# Mutating a nanobody against a RimI-like enzyme

The target is a bacterial ribosomal protein S18 acetylase RimI-like enzyme.

Target sequence: MNIRLEPATESQLKTLMTWLPERRQCLQWGGPQFRYPFTEQTFFEDCRWRELPSHALVNAERELLGFGQYYGRLGRCHLGRLIVSPQHRGAGLGKALVTKLVQQGCSQLDARECSLFVLKDNTPAQKLYKKLGFQEAAYPEPHDWLAGCNYMIAPSENFIA

Starting nanobody, numbered sequentially rather than by an antibody scheme: QVQLQESGGGLVQPGGSLRLSCAASGRTRGAFVDGWFRQAPGKGREFVASIYWYRGATDYTDSVKGRFTISRDNAKNTMYLQMNNLKPEDTATYYCARGNVDPRPYFREGYLHWGQGTQVTVSS

Backbone model:
Amino acid sequence: MNIRLEPATESQLKTLMTWLPERRQCLQWGGPQFRYPFTEQTFFEDCRWRELPSHALVNAERELLGFGQYYGRLGRCHLGRLIVSPQHRGAGLGKALVTKLVQQGCSQLDARECSLFVLKDNTPAQKLYKKLGFQEAAYPEPHDWLAGCNYMIAPSENFIA
Amino acid sequence: QVQLQESGGGLVQPGGSLRLSCAASGRTRGAFVDGWFRQAPGKGREFVASIYWYRGATDYTDSVKGRFTISRDNAKNTMYLQMNNLKPEDTATYYCARGNVDPRPYFREGYLHWGQGTQVTVSS
Repeated sequence: MNIRLEPATESQLKTLMTWLPERRQCLQWGGPQFRYPFTEQTFFEDCRWRELPSHALVNAERELLGFGQYYGRLGRCHLGRLIVSPQHRGAGLGKALVTKLVQQGCSQLDARECSLFVLKDNTPAQKLYKKLGFQEAAYPEPHDWLAGCNYMIAPSENFIA
Repeated sequence: QVQLQESGGGLVQPGGSLRLSCAASGRTRGAFVDGWFRQAPGKGREFVASIYWYRGATDYTDSVKGRFTISRDNAKNTMYLQMNNLKPEDTATYYCARGNVDPRPYFREGYLHWGQGTQVTVSS
């Protein structure tokens, strides 16, 4: 197994900045309150990578393949800021990233479920999450920024290794 | 259910120090941040400090920066607030809290578990 999850480093976050070259990609990844254009300082502040568990998916050479975060939300392991390297798309890395984050995050947070938001028009991500056992669920609080997203939940048992 | 129990409050002279403790017992699903809030008589409850479980990142309200330090002991499931150079304005009931929603430190809705409070009084 050459692919592993490790805590993200400052150097890896700087690499991640290069994956978000336009406002639309940045807002899709970071959310509507993420500032764009960003500097190094505003990117680190808005990412909140020191507060939220932030992890890099790497190969044996420690090349950055993907990034993601998890934190508690409504008692679940909530996944956010999920992204795969533009140079390694199509290699099943999205499934690997989600699976490894859920495994670690549900254990660390003592959570029985995991959750995420996904844009309604992001058909590839929607299909991936459904294959992983995520199902749409109602979000208990209305927010303007959720209007274009689905809230999805999966049991942590789906990801036991 | 997690139960949070504060201790260490008391009466202290201006310039003095106190160390508050918050012991947690029981299970908290999805928690990832601990915090301290305070409430002076006739005022709302305000954020004081937070510490994230992940890398121990901390945040403080401006009026306590450089004087207060939040920390955790994971083995004892206990968090602490070291309060140095105390001022009369720090007089309040201090509450510990544990959160699992929205990482913004001022959102009380993200802190689902609260202690009963411990009184800190700073006076001559």

Every structure and outcome here is computed, and none comes from a binding measurement.

## P103Q

Q: The binder's Pro103, in CDR3, rests on target Leu52 and Tyr71, and its backbone hydrogen-bonds to Arg48. Would swapping the starting design for the P103Q mutant improve predicted binding?

A: No, it is a setback, and we keep the starting design. The mutant has no reliable pose. A flexible, polar glutamine may be a poor substitute against these largely nonpolar neighbours.

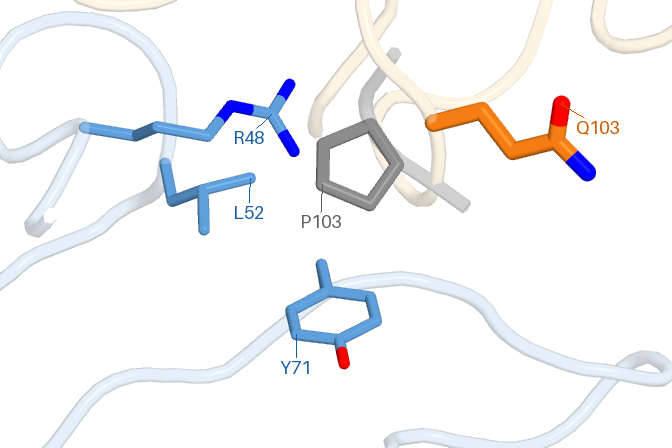
P103Q beside target Arg48, Leu52 and Tyr71, with the old side chain gray, the new one orange and target residues blue. These views use one predicted model apiece and draw its polar contacts as dashes; the text goes by what most predictions agree on, which may be fewer bonds.

## Y54W

Q: The binder's Tyr54, in CDR2, lies against target Arg50, Leu52 and Pro53 and hydrogen-bonds to the Ser54 backbone. Does Y54W affect how the nanobody binds?

A: It seems to: predicted binding improves, and Y54W is carried forward. Tryptophan covers target Pro7 and the whole stretch from Arg50 to His55, with hydrogen bonds to the backbones of Trp49 and Leu52. Its larger ring probably fills this site better while still offering a hydrogen-bond donor.

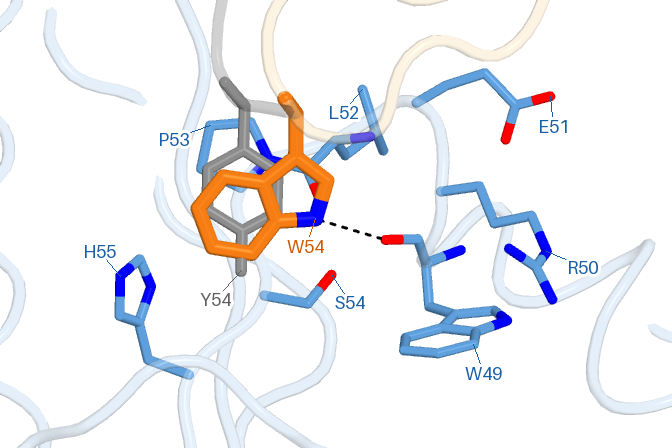
Y54W with target residues Trp49 through His55.

## R55N

Q: The binder's Arg55, in CDR2, leans on target Trp49 and Arg50. It hydrogen-bonds to the Ala8 backbone and shares a backbone hydrogen bond with Arg50. Would R55N compromise the binder's hold?

A: Yes, the predicted hold is much weaker, so Arg55 stays. No dependable pose emerges. Asparagine is probably too short to lie along Trp49 and also reach Ala8.

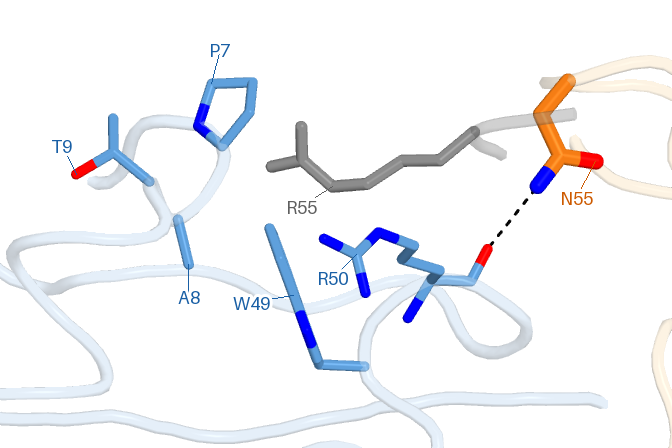
R55N near target Pro7, Ala8, Trp49 and Arg50.

## R29Y

Q: The binder's Arg29, in CDR1, forms a salt bridge with target Asp110 and hydrogen-bonds to the Ser107 backbone. Does R29Y favour or disfavour binding?

A: Neither, by prediction, and it is not adopted. Tyrosine only grazes target Gln108. Meanwhile binder Ala31 meets target Leu109, and binder Val101 settles on Tyr71 and forms a backbone hydrogen bond with Gly72. These gains may offset the lost salt bridge, or that bridge may be worth little.

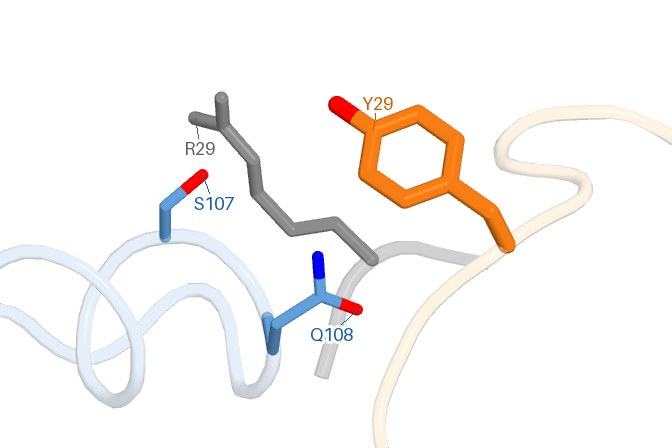
R29Y near target Ser107 and Gln108, with the old binder laid onto the new pose.

## W54Y, R55G and N100Q

Q: Binder Trp54 and Arg55 span target Pro7, Ala8 and Trp49 through His55, while Asn100 in CDR3 just brushes Gly72 and Leu109. Would trading the best design so far for the W54Y, R55G, N100Q mutant be an improvement?

A: No, it is a large predicted setback and is dropped. The mutant cannot be placed reliably. Undoing the tryptophan gain and removing the arginine side chain could explain this, but the share of each mutation is unknown.

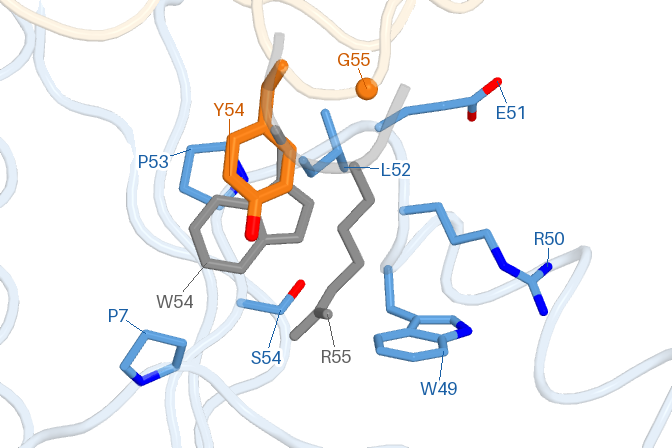
W54Y and R55G with target Pro7 and Trp49 through Ser54.

## F32L, Y52G and R55Y

Q: In CDR1, binder Phe32 sits on target Pro53, Tyr70, Tyr71 and Leu109. In CDR2, binder Tyr52 hydrogen-bonds to Arg48 and rests on Glu51, and Arg55 holds Ala8, Trp49 and Arg50. Do F32L, Y52G and R55Y together affect binding?

A: They seem to: predicted binding weakens greatly, and none is kept. The pose becomes uncertain. Losing aromatic surface in both loops along with the arginine probably removes too much support, though no mutation can be singled out.

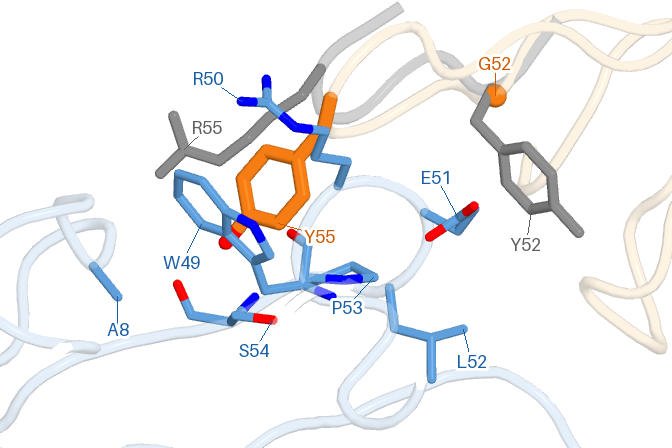
R55Y and Y52G near target Ala8 and Trp49 through Ser54, with the mutant laid onto the earlier design's pose.

## W54A

Q: Binder Trp54 covers target Pro7 and Arg50 through His55. Would W54A compromise the hold?

A: Yes, the hold is expected to loosen, so tryptophan stays. Alanine makes no lasting contact, and the pose shifts. Binder Asn100 gains contact and a hydrogen bond with target Leu109, and Val101 meets Pro53, but binder Arg27 loses its salt bridge to Asp110. The rearrangement apparently cannot make up for the missing ring.

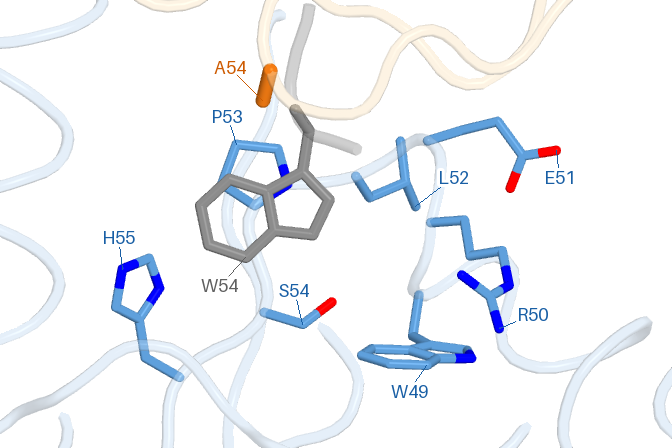
W54A with target residues Trp49 through His55.

## A31V

Q: The binder's Ala31, in CDR1, has no steady contact with the target. Does A31V favour or disfavour binding?

A: It strongly favours predicted binding and joins Y54W in the best design so far. Valine nestles against target Pro53 and Gln108, and its backbone hydrogen-bonds to that of Gln108. A small, branched, nonpolar side chain seems to fill space that alanine leaves empty.

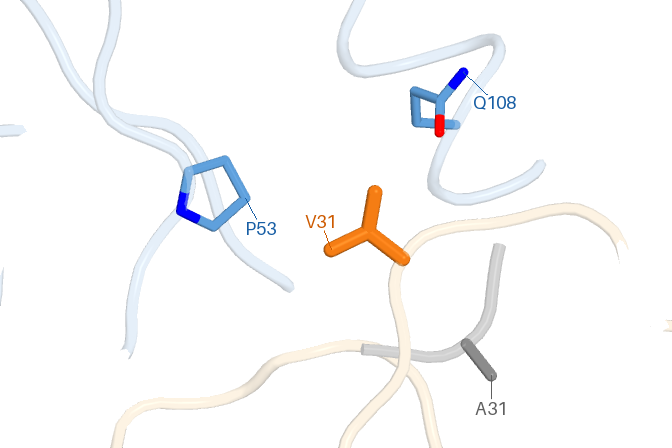
A31V beside target Pro53 and Gln108, with the old binder laid onto the new pose.

## G30D, W54F and D59A

Q: Binder Gly30 in CDR1 skims target Gln108, and Asp59 in CDR2 skims Arg48. Trp54 fills its usual site, hydrogen-bonded to the Trp49 and Leu52 backbones. Would switching to the G30D, W54F, D59A mutant improve on the best design so far?

A: No, it is a major predicted setback and is discarded. Asp30 and Ala59 make no stable contact, though binder Arg29 now touches target Gln108. Phe54 reaches only Glu51, Leu52 and Pro53, without hydrogen bonds. The smaller ring is a plausible cause, but the other mutations may contribute.

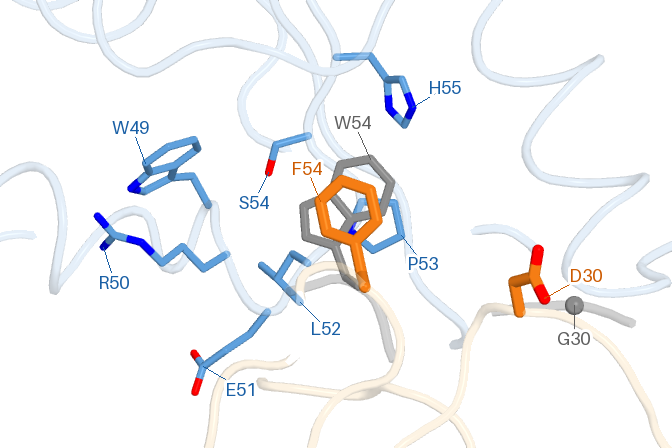
W54F and G30D, shown with target residues Trp49 through His55.

## G30R, D102L and P103Y

Q: Binder Gly30 lightly touches target Gln108. In CDR3, Asp102 grazes Leu52 and Gly72, while Pro103 rests on Leu52 and Tyr71 and hydrogen-bonds to Arg48. Do G30R, D102L and P103Y together affect binding?

A: They seem to: predicted binding improves, and all are carried forward. Arg30 lies against target Gln108, sharing a backbone hydrogen bond. Leu102 sits on Tyr71 and Arg73, and its backbone bonds to Arg48, which Tyr103 only brushes.

Elsewhere, binder Arg29 meets target Leu109, Asn100 hydrogen-bonds to the Gly72 backbone, and the Val101 backbone bonds to Arg48. Binder Arg55 loses its backbone bond with Arg50. Leucine may take over proline's packing role, but the credit belongs to the whole set.

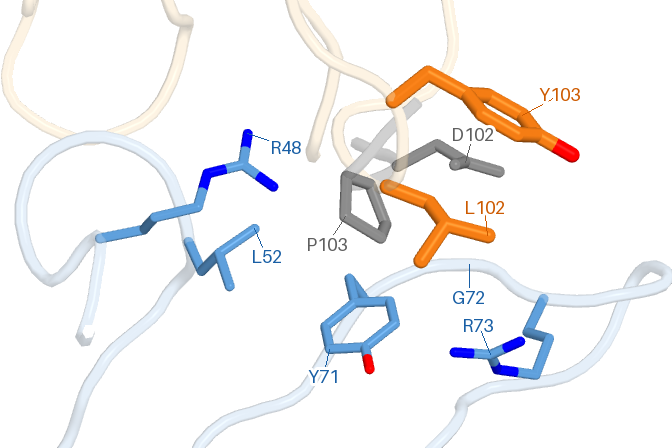
D102L and P103Y with target Arg48, Leu52, Tyr71, Gly72 and Arg73.

## W54Y, R55G and N100E

Q: Binder Trp54 and Arg55 still cover the target around Pro7 and Trp49 through His55, and Asn100 now bonds to the Gly72 backbone. Would W54Y, R55G and N100E together compromise the hold?

A: Yes, severely in the prediction, so none is adopted. Tyr54 keeps only target Leu52 and Pro53, and Gly55 scarcely reaches Arg50. Glu100 touches Gly72 and hydrogen-bonds to the Gly75 backbone. This CDR2 pair fares badly with either glutamine or glutamate at 100, which suggests that its lost contacts matter.

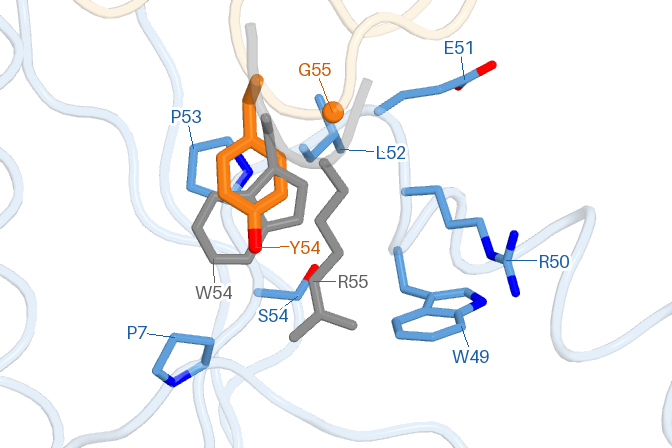
W54Y and R55G beside target Pro7 and Trp49 through Ser54.

## V31T, Y52R and R104K

Q: Binder Val31 now sits among target Pro53, Tyr71 and Leu109. Binder Tyr52 contacts Arg48 and Glu51, and Arg104 in CDR3 lies close to the like-charged Arg48. Do V31T, Y52R and R104K together favour or disfavour binding?

A: They strongly disfavour predicted binding and are set aside. No trustworthy pose is found. Threonine would put a hydroxyl in a nonpolar patch, and Arg52 would add positive charge near target Arg48. Either might hurt, but their effects cannot be separated from that of R104K.

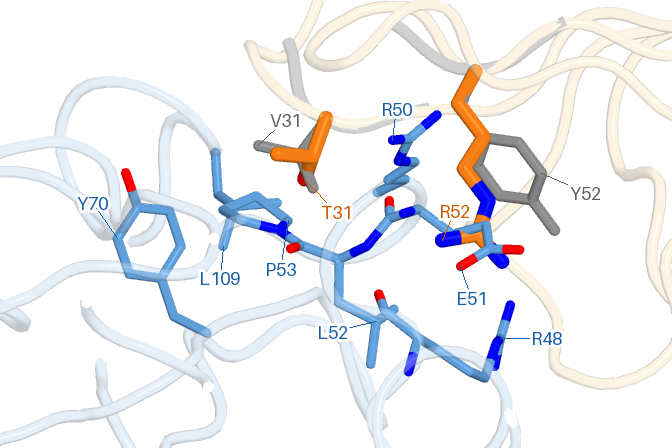
V31T and Y52R near target Arg48, Glu51, Pro53 and Leu109, with the mutant laid onto the earlier design's pose.

## Y52F

Q: Binder Tyr52 hydrogen-bonds to target Arg48 and rests on Glu51. Would swapping the best design so far for the Y52F mutant improve binding?

A: No, it is predicted to be a lateral change, and tyrosine stays. Phenylalanine keeps the Glu51 contact but loses the hydrogen bond, so the hydroxyl appears to add little.

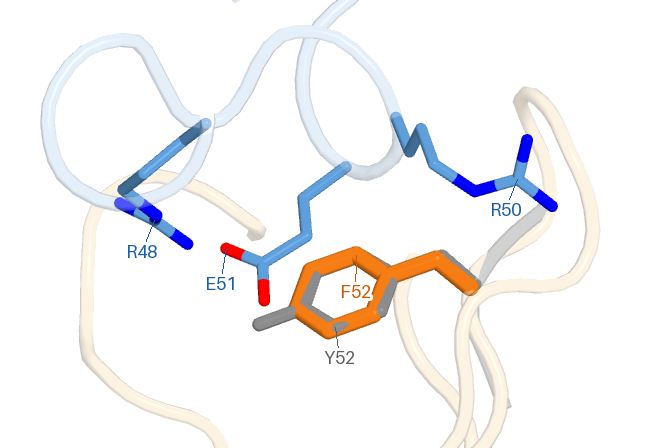
Y52F with target Arg48, Arg50 and Glu51.

## Y52V

Q: Binder Tyr52 again starts out against target Arg48 and Glu51. Does Y52V affect binding?

A: It seems to: predicted binding weakens sharply, and the mutant is dropped. Valine still touches Glu51, but in CDR3 Val101 leaves target Tyr71 and Leu102 leaves Arg73. Binder Val31 gains contact with Gln108, and the Tyr103 backbone bonds to Arg48. Since phenylalanine is tolerated, the aromatic ring probably matters, perhaps by bracing CDR3.

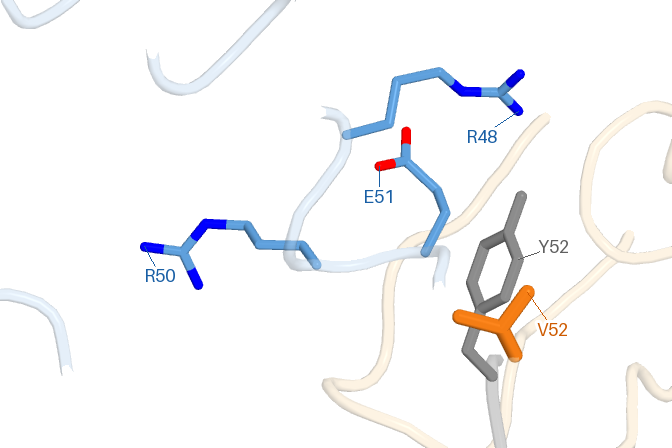
Y52V with target Arg48, Arg50 and Glu51.

## W54N

Q: Binder Trp54 spreads over target Pro7 and Arg50 through His55, bonding to the Trp49 and Leu52 backbones. Would W54N compromise the hold?

A: Yes, the modelled hold is far weaker, so Trp54 remains. The mutant has no convincing pose. Asparagine can donate hydrogen bonds, but presumably lacks the broad surface this site needs.

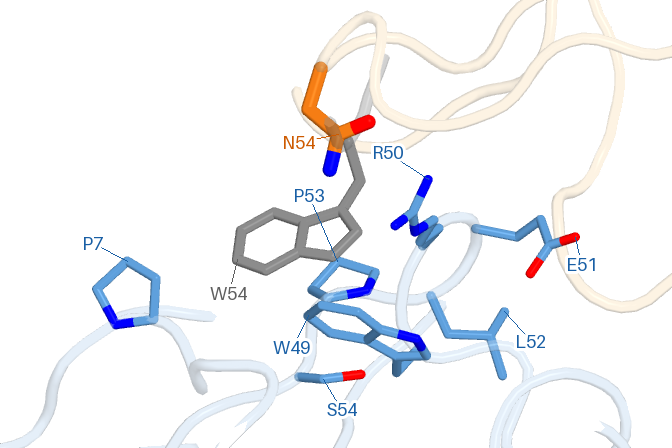
W54N near target Pro7 and Trp49 through Ser54, with the mutant laid onto the earlier design's pose.

## V31M

Q: Binder Val31 fits against target Pro53, Tyr71 and Leu109. Does V31M favour or disfavour binding?

A: It heavily disfavours predicted binding, and valine is kept. Methionine touches target Pro53, Tyr70, Gln108 and Leu109, but binder Arg29 leaves Leu109 and Arg30 loses its backbone bond with Gln108. The longer side chain probably pushes the neighbouring part of CDR1 out of place.

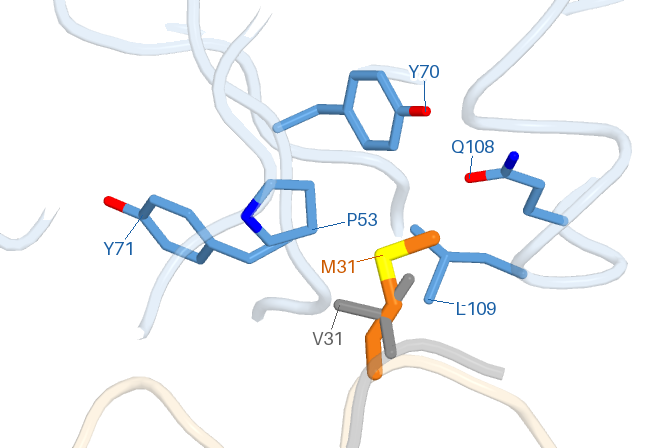
V31M with target Pro53, Tyr70, Tyr71, Gln108 and Leu109.

## The final design

The best design overall carries G30R, A31V, Y54W, D102L and P103Y. It is predicted to bind far better than the starting nanobody, with a confidently modelled interface.

Final sequence: QVQLQESGGGLVQPGGSLRLSCAASGRTRRVFVDGWFRQAPGKGREFVASIYWWRGATDYTDSVKGRFTISRDNAKNTMYLQMNNLKPEDTATYYCARGNVLYRPYFREGYLHWGQGTQVTVSS

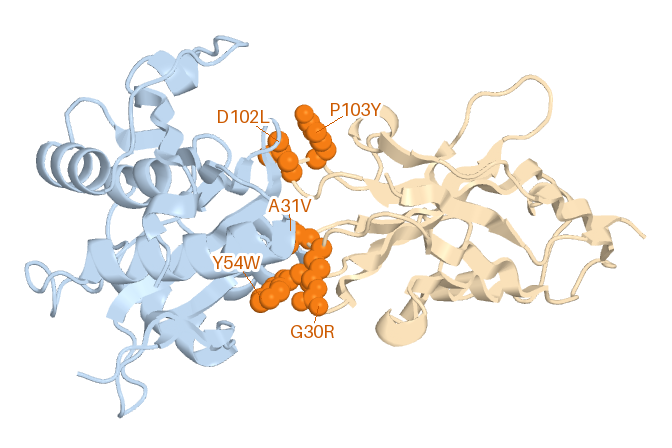
The whole final complex, with the target pale blue, the binder pale orange and side chains that differ from the start as orange spheres.

## What this target wants

In CDR2, the predictions favour tryptophan at binder position 54, covering target Pro7 and Arg50 through His55 and hydrogen-bonding to the target backbone. They favour arginine at 55, reaching past target Trp49 to Ala8, and an aromatic ring at 52, where tyrosine and phenylalanine do about equally well.

In CDR1, they favour a compact nonpolar valine at 31, against target Pro53, Tyr71 and Leu109. Binder Arg29 and its salt bridge to target Asp110 appear replaceable. Binder Arg30, Leu102 and Tyr103 are favoured only as a set, which brings Arg30 onto target Gln108, Leu102 onto Tyr71 and Arg73, and the CDR3 backbone against Arg48.

The predictions argue against smaller side chains at binder position 54, asparagine at 55, valine at 52, glutamine at 103, and either shrinking or lengthening the valine at 31.